Scientist: The target is an MIT domain-containing protein from Xylariales: MLATALAKANTAVQLDNTHSYTFARKYYQESCVLLSQLVNRASNEADREKLRAIRQTYLHRIEQLGDLLEAES

The starting antibody Fv, numbered sequentially along each chain, is: VH: QVQLQQSGPRLVRPSQTLSLTCAISGDSVSSSYDLWSWIRQSPSRGLEWLGRTYYHSRWRNEYAVSVKSRITVNPDTSRNQFTLQLNSVTPEDTALYYCARTGEDYGNYAFDYWGQGTLVTVSS VL: QSALTQPASVSGSPGQSITISCTGTSSDVGRSLFVTWYQQHPDKAPKVLLYYYSLRPSGVSSRFSGSKSGNTASLTISGLQAEDQADYHCSSSPSRRRYVFGGGTKLTVL

Predicted complex (target, then binder):
């Protein structure tokens, strides 16, 4: 599950860097859904905090891309 | 345990400013992981998000288009609270007002803690 | 009118399953994973039932499940119980500037 979440985030970053914002936002969202399930399953607080920090970064970018996409429409 | 305690007047005259306060315990208004909102509920409009404040590198606000010309939501870090000011109220602003948090555990898009609610009547 | 469309009412008998729909635009529902469902009993604040359209918070019964297809998110309640009688709301946040709720569905358990 973690490997899949990170692969989706890596795809999102590549799309973000080429200004494909609709698809970037989609892959960030998919990564965050998986990360939330991993946070719920984490067995210790240190791992949980690492996963939360990673997810927070992508959530922040999802919000920024939402604003950009609404401004273009 | 996060708790949100609301205070403020329950009767406001038309054209005046509605002011409500939400005091926070068990969390910080300046937490970089949480967003702080005001929501109202009425029989005619249902649930309606009004606006929020939060700290992401700086203090930020977003307001619903329907009220953005009249609304201000401010944090108060020294008292660990945040406020709603809604100017120039009319009877259509009569509603049950809630403060609420979106915590990062639910992707910042689910209101996980709510205040007790304040029924505000706008009437002469 | 609400940006998200829900049926005004739904009813079912104890033990049955029911489904409540929430339909919006592609930006509000179809392309968004951030649909939330709330349960609201009389005189109480809403409580989160599902987030990311299908994930359950700790303490929420597995009788509550969610799905999404096209521009419609669905809440399914299996094994209906009398305590399930409440109002149900969906919500979505397509951007920082918008948080929208459905009109709400009153569930009656007969």
């Amino acid at each position: 599950m973690l490997a899949t979440a990170l692969a989706k985030a890596n795809t999102a970053v590549q799309l973000d860097n080429t200004h494909s914002y609709t698809f970037a936002r989609k892959y960030y969202q998919e990564s965050c859904v998986l990360l939330s399930q991993l946070v719920n399953r984490a067995s210790n607080e240190a791992d949980r905090e690492k996963l939360r920090a990673i997810r927070q970064t992508y959530l922040h970018r999802i919000e920024q891309l939402g604003d950009l996409l609404e401004a273009e429409s | 345990q996060v708790q949100l305690q609301q205070s403020g007047p329950r009767l406001v005259r038309p054209s005046q400013t509605l002011s409500l306060t939400c005091a926070i315990s068990g969390d910080s208004v300046s937490s970089s992981y949480d967003l702080w909102s005001w929501i109202r509920q009425s029989p005619s409009r249902g649930l309606e998000w009004l606006g929020r404040t939060y700290y992401h590198s700086r203090w930020r606000n977003e307001y619903a288009v329907s009220v953005k010309s009249r609304i201000t939501v401010n944090p108060d870090t020294s008292r660990n609270q945040f406020t709603l000011q809604l100017n120039s109220v009319t009877p259509e602003d009569t509603a049950l007002y809630y403060c609420a948090r979106t915590g990062e555990d639910y992707g910042n898009y689910a209101f996980d803690y709510w205040g007790q609610g304040t029924l505000v009547t706008v009437s002469s | 009118q609400s940006a998200l469309t829900q049926p005004a009412s739904v009813s079912g008998s104890p033990g049955q399953s029911i489904t409540i729909s929430c339909t919006g635009t592609s930006s509000d529902v179809g392309r968004s994973l951030f649909v939330t469902w709330y349960q609201q009993h009389p005189d109480k604040a809403p409580k989160v039932l599902l987030y990311y359209y299908s994930l359950r918070p700790s303490g929420v019964s597995s009788r509550f499940s969610g799905s999404k297809s096209g521009n419609t998110a669905s809440l399914t309640i299996s094994g209906l119980q009398a305590e399930d009688q409440a109002d149900y709301h969906c919500s979505s946040s397509p951007s920082r500037r918008r948080y929208v709720f459905g009109g709400g569905t009153k569930l009656t358990v007969l």

Colleague: All structures and outcomes here are computed predictions rather than measurements.

Scientist: The first trial is light R96Y. Arg96 forms salt bridges with target Glu63 and Asp67 and a hydrogen bond with His60. What does the mutation do to the interaction?

Colleague: It is predicted to loosen it, so the starting design remains the template, our best so far. The variant has no reliable pose, but tyrosine probably suits this acidic patch less well.

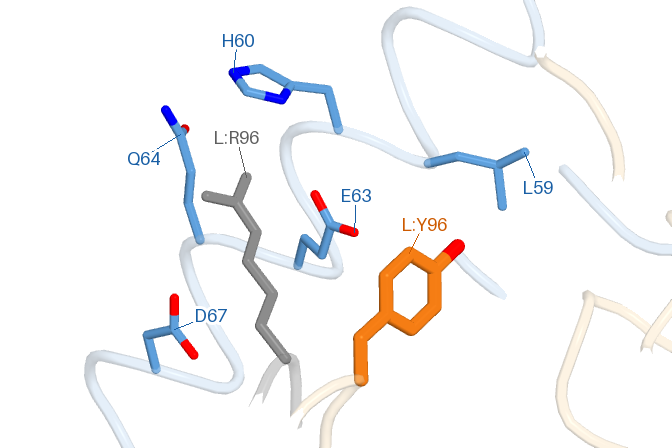
Light R96Y, with the old side chain gray, the new one orange, and target residues including His60, Glu63 and Asp67 blue. In every panel, a dashed line is a polar contact in that particular model; a bond that most other predictions lack is treated as absent in the text.

Scientist: Light Tyr52 rests against target Val33 and Ser36, hydrogen-bonding to the serine. Does Y52V give better affinity than the template?

Colleague: No, far poorer predicted affinity. The pose is uncertain, though valine may be too short to reach Ser36, and its side chain cannot hydrogen-bond.

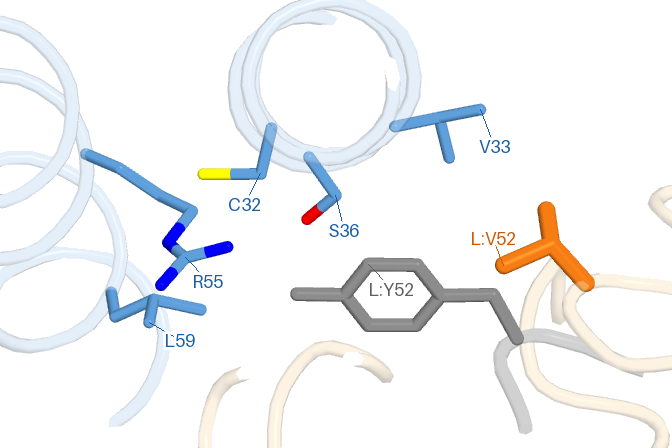
Light Y52V beside target Cys32, Val33 and Ser36.

Scientist: Back at light Arg96, paired with target Glu63 and Asp67, what is R96N likely to do to binding?

Colleague: The prediction is that it diminishes it. Losing the salt bridges may matter in this template, but there is no dependable structure to confirm that.

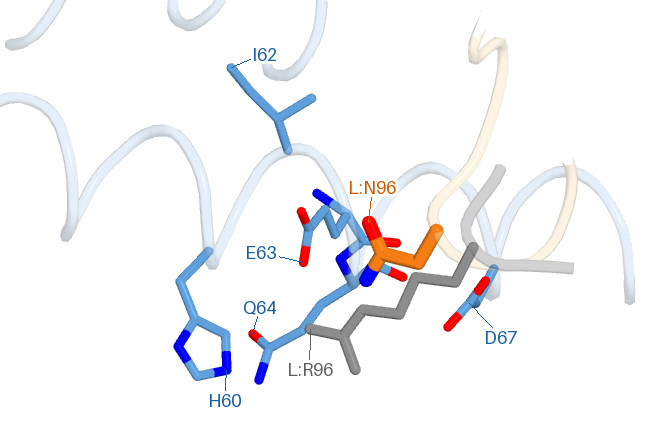
Light R96N overlaid on the template's pose, near target His60, Glu63 and Asp67.

Scientist: Light Leu55 lies against target Gln37. How does L55D affect the interaction?

Colleague: It loosens the modelled interaction greatly. The new contacts are unclear; a charge may be costly where leucine offers a nonpolar surface.

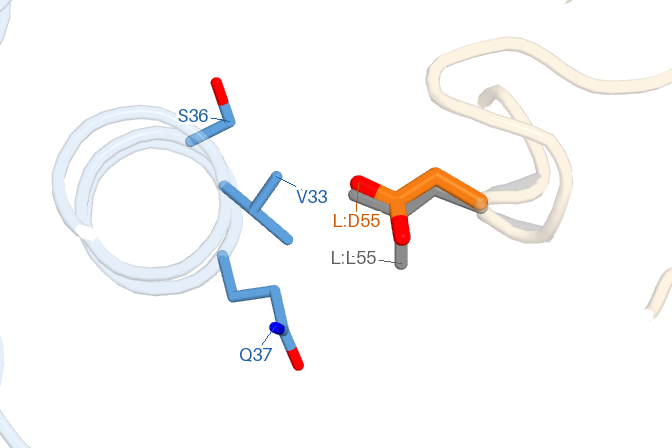
Light L55D overlaid on the template's pose, near target Val33, Ser36 and Gln37.

Scientist: Does light Y52I, replacing the tyrosine on target Val33 and Ser36, improve affinity?

Colleague: No, computed affinity is much poorer, with no trustworthy pose. Like valine, isoleucine branches near the backbone, and nonpolar bulk of that shape seems a poor substitute for tyrosine's reach.

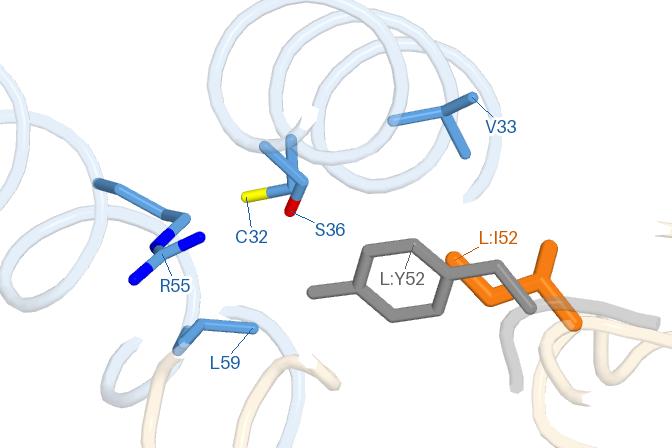
Light Y52I beside target Cys32, Val33 and Ser36.

Scientist: Heavy Tyr33 leans on target Gln56. What should we expect from Y33G?

Colleague: Enhanced binding is predicted, and this becomes the template. Glycine makes no lasting contact, but heavy Glu104 and Asn108 now engage target Gln56, and the light Arg31 backbone bonds to target Gln29. Removing the ring may let neighboring loops settle better, although heavy Glu104 loses its salt bridges and light Tyr52 its hydrogen bond.

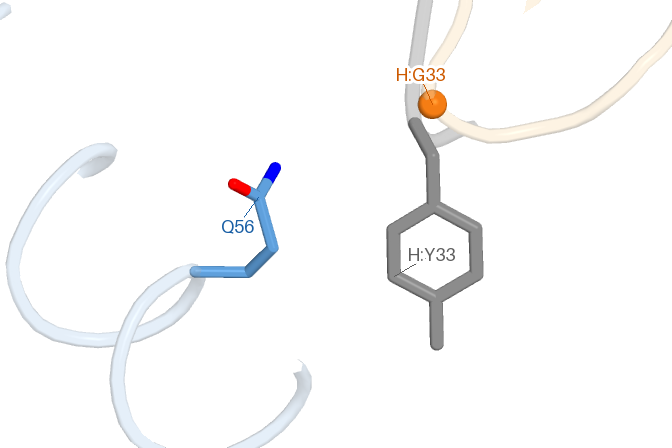
Heavy Y33G beside target Gln56.

Scientist: Light Tyr52 now sits against target Cys32, Val33 and Ser36. What does Y52N do to the interaction?

Colleague: It is expected to loosen it sharply. No clear pose emerges, but a polar group on so short a side chain apparently cannot stand in for tyrosine.

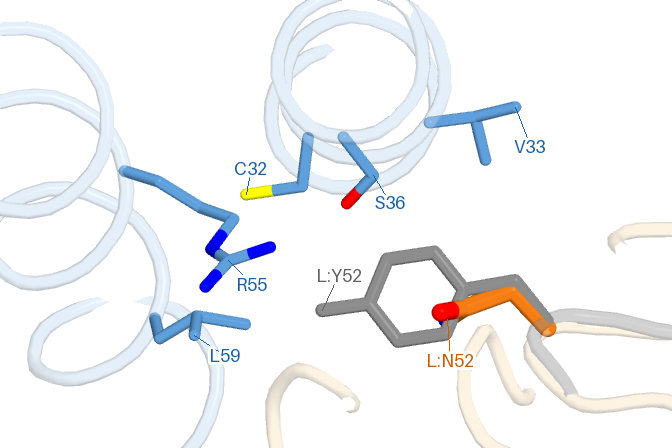
Light Y52N overlaid on the template's pose, near target Cys32, Val33 and Ser36.

Scientist: Light Ser32 only grazes target Gln29. Does S32F bring better affinity?

Colleague: Yes, far better predicted affinity, and it joins the template. Phenylalanine covers target Thr22, Phe23 and Lys26 while its backbone bonds to Gln29. Heavy Asp105 gains a salt bridge to target Arg55, and heavy Asn108 switches from target Gln56 to Glu63. The ring probably helps by burying surface that serine leaves open.

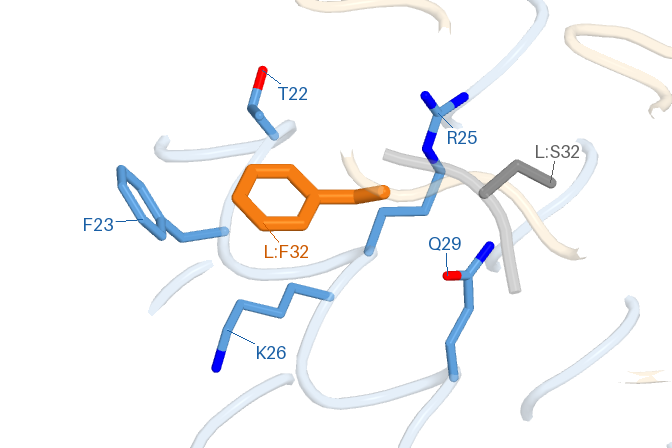
Light S32F among target Thr22, Phe23, Lys26 and Gln29.

Scientist: Light Phe34 contacts target Gln29 and Val33. What is F34P likely to do?

Colleague: Greatly diminish binding, by the prediction. The pose is unresolved, but proline removes the aromatic surface and may also distort the loop.

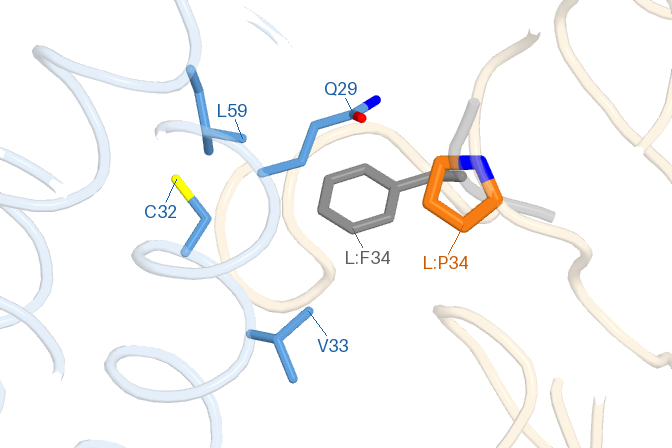
Light F34P near target Gln29, Val33 and Leu59.

Scientist: Light Ser95 touches target Asp67 and hydrogen-bonds to Glu70. How does the interaction respond to S95I?

Colleague: It loosens markedly in the model. Isoleucine cannot be placed with confidence; presumably a bulky side chain with no hydroxyl fits badly beside these carboxylates.

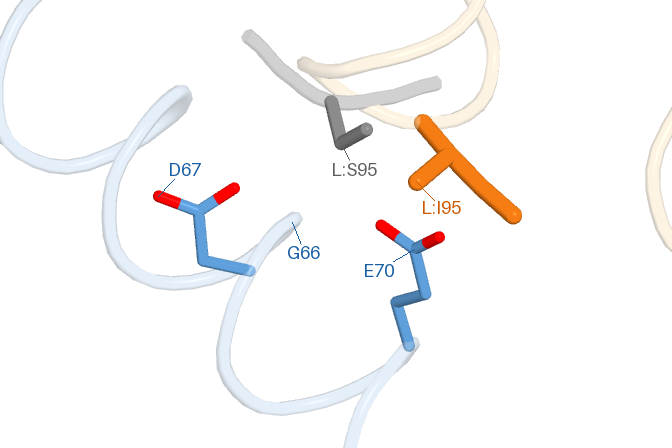
Light S95I beside target Gly66, Asp67 and Glu70.

Scientist: In this template, light Tyr52 rests on target Ser36. Does Y52Q improve affinity?

Colleague: No, predicted affinity is about equal, so tyrosine stays. Glutamine hydrogen-bonds to target Ser36, and light Leu55 picks up target Val33. Being longer than asparagine, glutamine may span the gap, which suggests reach matters more than the ring.

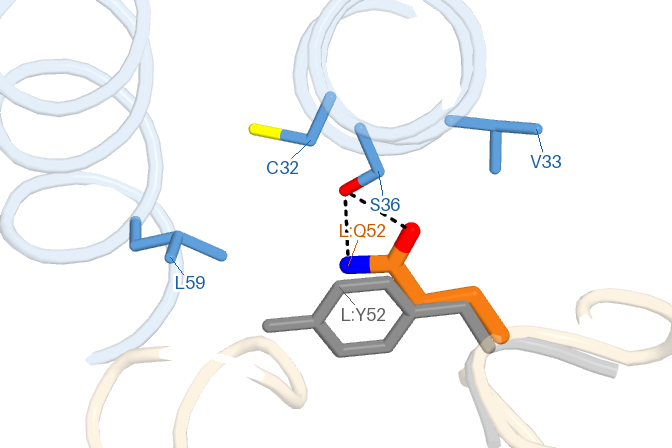
Light Y52Q beside target Cys32, Val33 and Ser36.

Scientist: What is light L55Y likely to do, replacing the leucine against target Gln37?

Colleague: It is predicted to diminish binding severely. Tyrosine lies on target Val33 instead, while heavy Asp105 loses its salt bridge to target Arg52 and light Phe32 leaves target Thr22. The larger ring may push the Fv out of position.

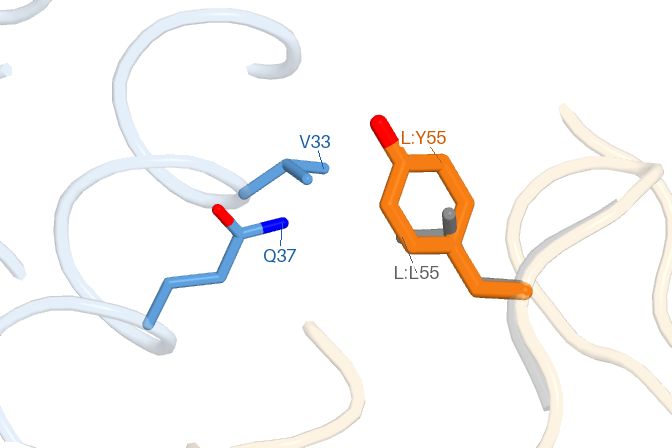
Light L55Y near target Val33 and Gln37, with the template overlaid on the new pose.

Scientist: Heavy Tyr109 just brushes target Leu59, Ile62 and Glu63. What does Y109R do to the interaction?

Colleague: The computed interaction is much looser. Arginine does form a salt bridge with target Glu63, but heavy Asn108 stops packing there, and light Ser95 comes off target Asp67. The new charge pair may not repay the disturbance around it.

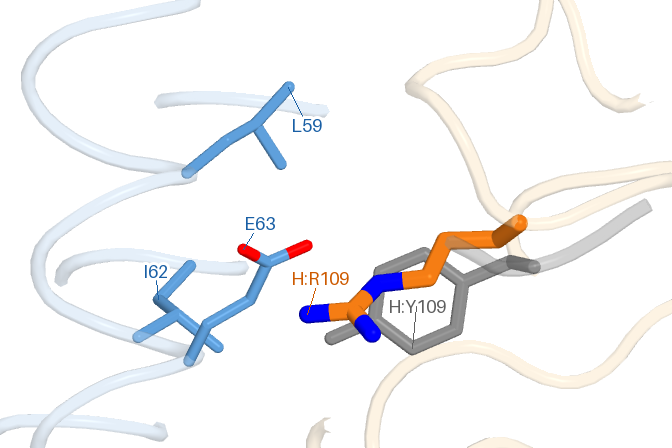
Heavy Y109R near target Leu59, Ile62 and Glu63.

Scientist: Light Tyr53 hydrogen-bonds to target Gln29. Does Y53L give better affinity than the template?

Colleague: Yes, much better modelled affinity, so it is carried forward. Leucine has no persistent target contact, but light Phe32 and the light Leu33 backbone now engage Gln29. Phe32 leaves target Thr22, Phe23 and Lys26, and light Arg31 takes over Thr22. The gain seems indirect, perhaps from letting that neighboring loop reseat.

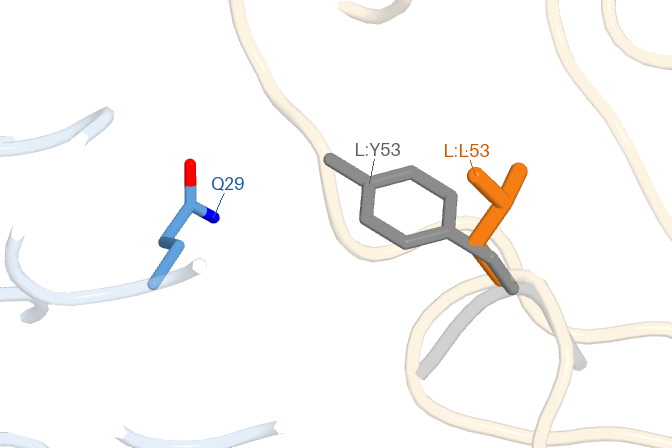
Light Y53L beside target Gln29.

Scientist: Light Arg96 still bridges target Glu63 and Asp67. What is the likely effect of R96S?

Colleague: Little change is predicted, and the template keeps arginine. Serine touches Glu63 and bonds to Asp67 through both side chain and backbone. Those bonds may offset the lost salt bridges, so positive charge looks dispensable here, at least in this template.

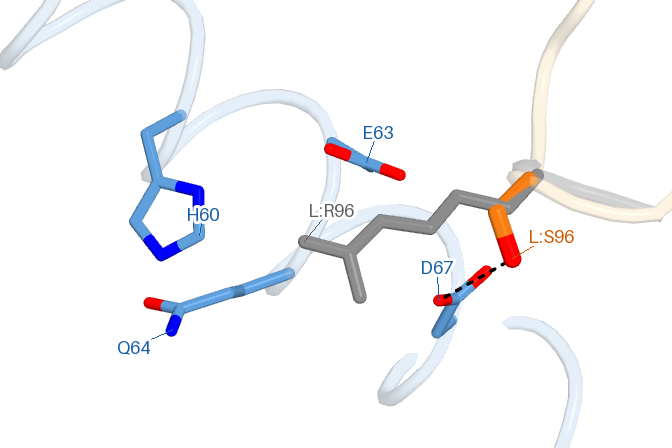
Light R96S near target His60, Glu63 and Asp67.

Scientist: Light Tyr51, in the framework, hydrogen-bonds to target Asn40. What does Y51D do to the interaction?

Colleague: It is predicted to loosen it a great deal. Aspartate holds no stable contact, probably because it falls short of Asn40. Light Phe32 and Leu55 also lose their packing against target Arg25 and Val33, respectively.

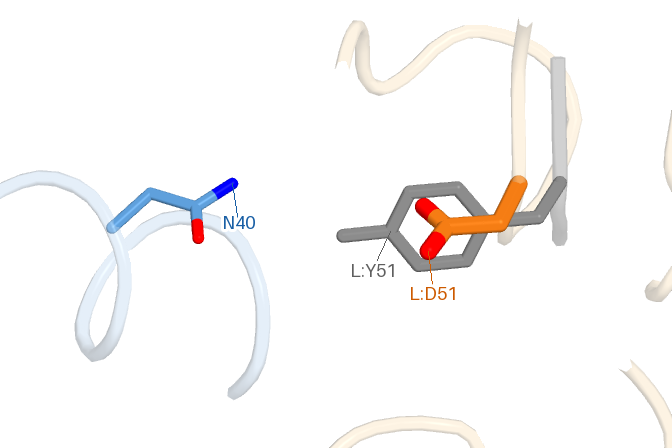
Light Y51D beside target Asn40.

Scientist: Heavy Glu104 now only skims target Arg52, Arg55 and Gln56. Is affinity better with E104N?

Colleague: No, expected affinity is far poorer. Asparagine bonds to Arg55 and the Arg52 backbone, but heavy Asp105 loses its salt bridge to target Arg55, and heavy Asn108 lets go of target Glu63. The loop may be trading good contacts for weaker ones, with less negative charge facing the arginines.

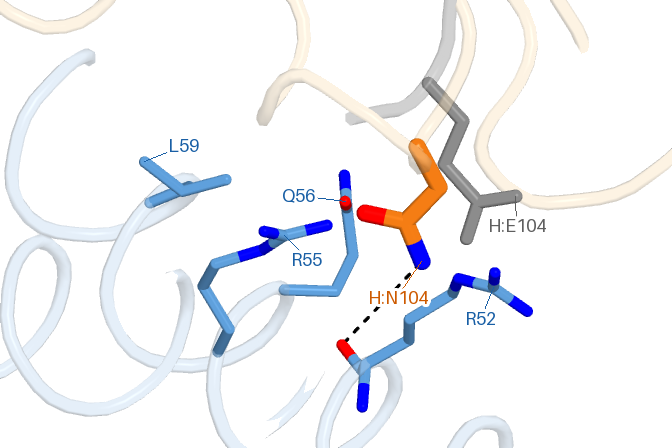
Heavy E104N near target Arg52, Arg55 and Gln56.

Scientist: Light Tyr52 still lies on target Ser36. What is Y52S likely to do to binding?

Colleague: Diminish it, according to the prediction. Serine keeps no regular target contact, again suggesting insufficient reach. The heavy Asp105 bridge to target Arg55 and the heavy Asn108 contacts with target Glu63 also disappear.

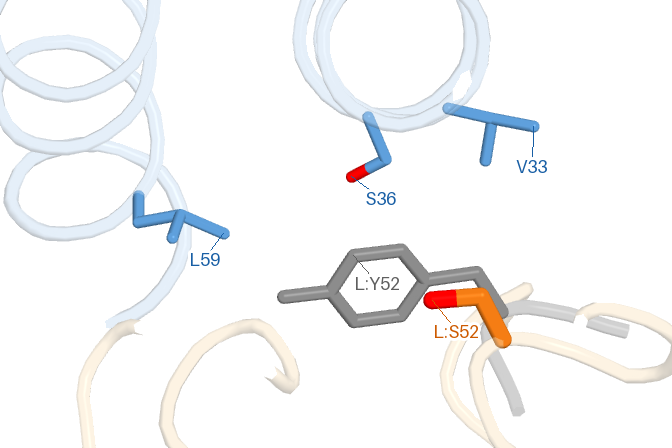
Light Y52S near target Val33, Ser36 and Leu59.

Scientist: Which variant ranks highest overall?

Colleague: The one carrying heavy Y33G, light S32F and light Y53L, with a confidently modelled interface and far better predicted binding than the start: VH: QVQLQQSGPRLVRPSQTLSLTCAISGDSVSSSGDLWSWIRQSPSRGLEWLGRTYYHSRWRNEYAVSVKSRITVNPDTSRNQFTLQLNSVTPEDTALYYCARTGEDYGNYAFDYWGQGTLVTVSS VL: QSALTQPASVSGSPGQSITISCTGTSSDVGRFLFVTWYQQHPDKAPKVLLYYLSLRPSGVSSRFSGSKSGNTASLTISGLQAEDQADYHCSSSPSRRRYVFGGGTKLTVL

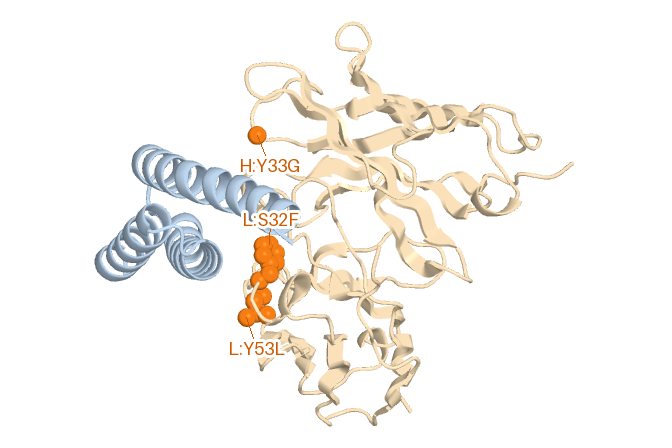
The final complex, with the target pale blue, the binder pale orange and the mutated side chains as orange spheres.

Scientist: So what does this target want from a binder?

Colleague: The predictions favor aromatic and nonpolar side chains at light 32 to 34, gathered around target Gln29 and extending to Arg25, Leu59 and Ile62. Further along the Gln29 helix, they favor light Tyr51 bonding to target Asn40, tyrosine or glutamine at light 52 reaching target Ser36, and light Leu55 against target Val33 and Gln37.

At the charged patches, they favor acidic heavy Glu104 and Asp105 near target Arg52 and Arg55, with Asp105 making the salt bridges. Target Glu63, Asp67 and Glu70 take hydrogen-bond donors or positive charges: heavy Asn108, light Ser95, arginine or serine at light 96, and light Arg97. Glycine at heavy 33 and leucine at light 53 outrank tyrosine, apparently by making room for neighbors.

They disfavor short or beta-branched residues at light 52, aspartate at light 51 or 55, tyrosine at light 55, proline at light 34, isoleucine at light 95, and tyrosine or asparagine at light 96. They also weigh against gaining a contact at the expense of neighboring ones, as heavy Y109R and E104N do.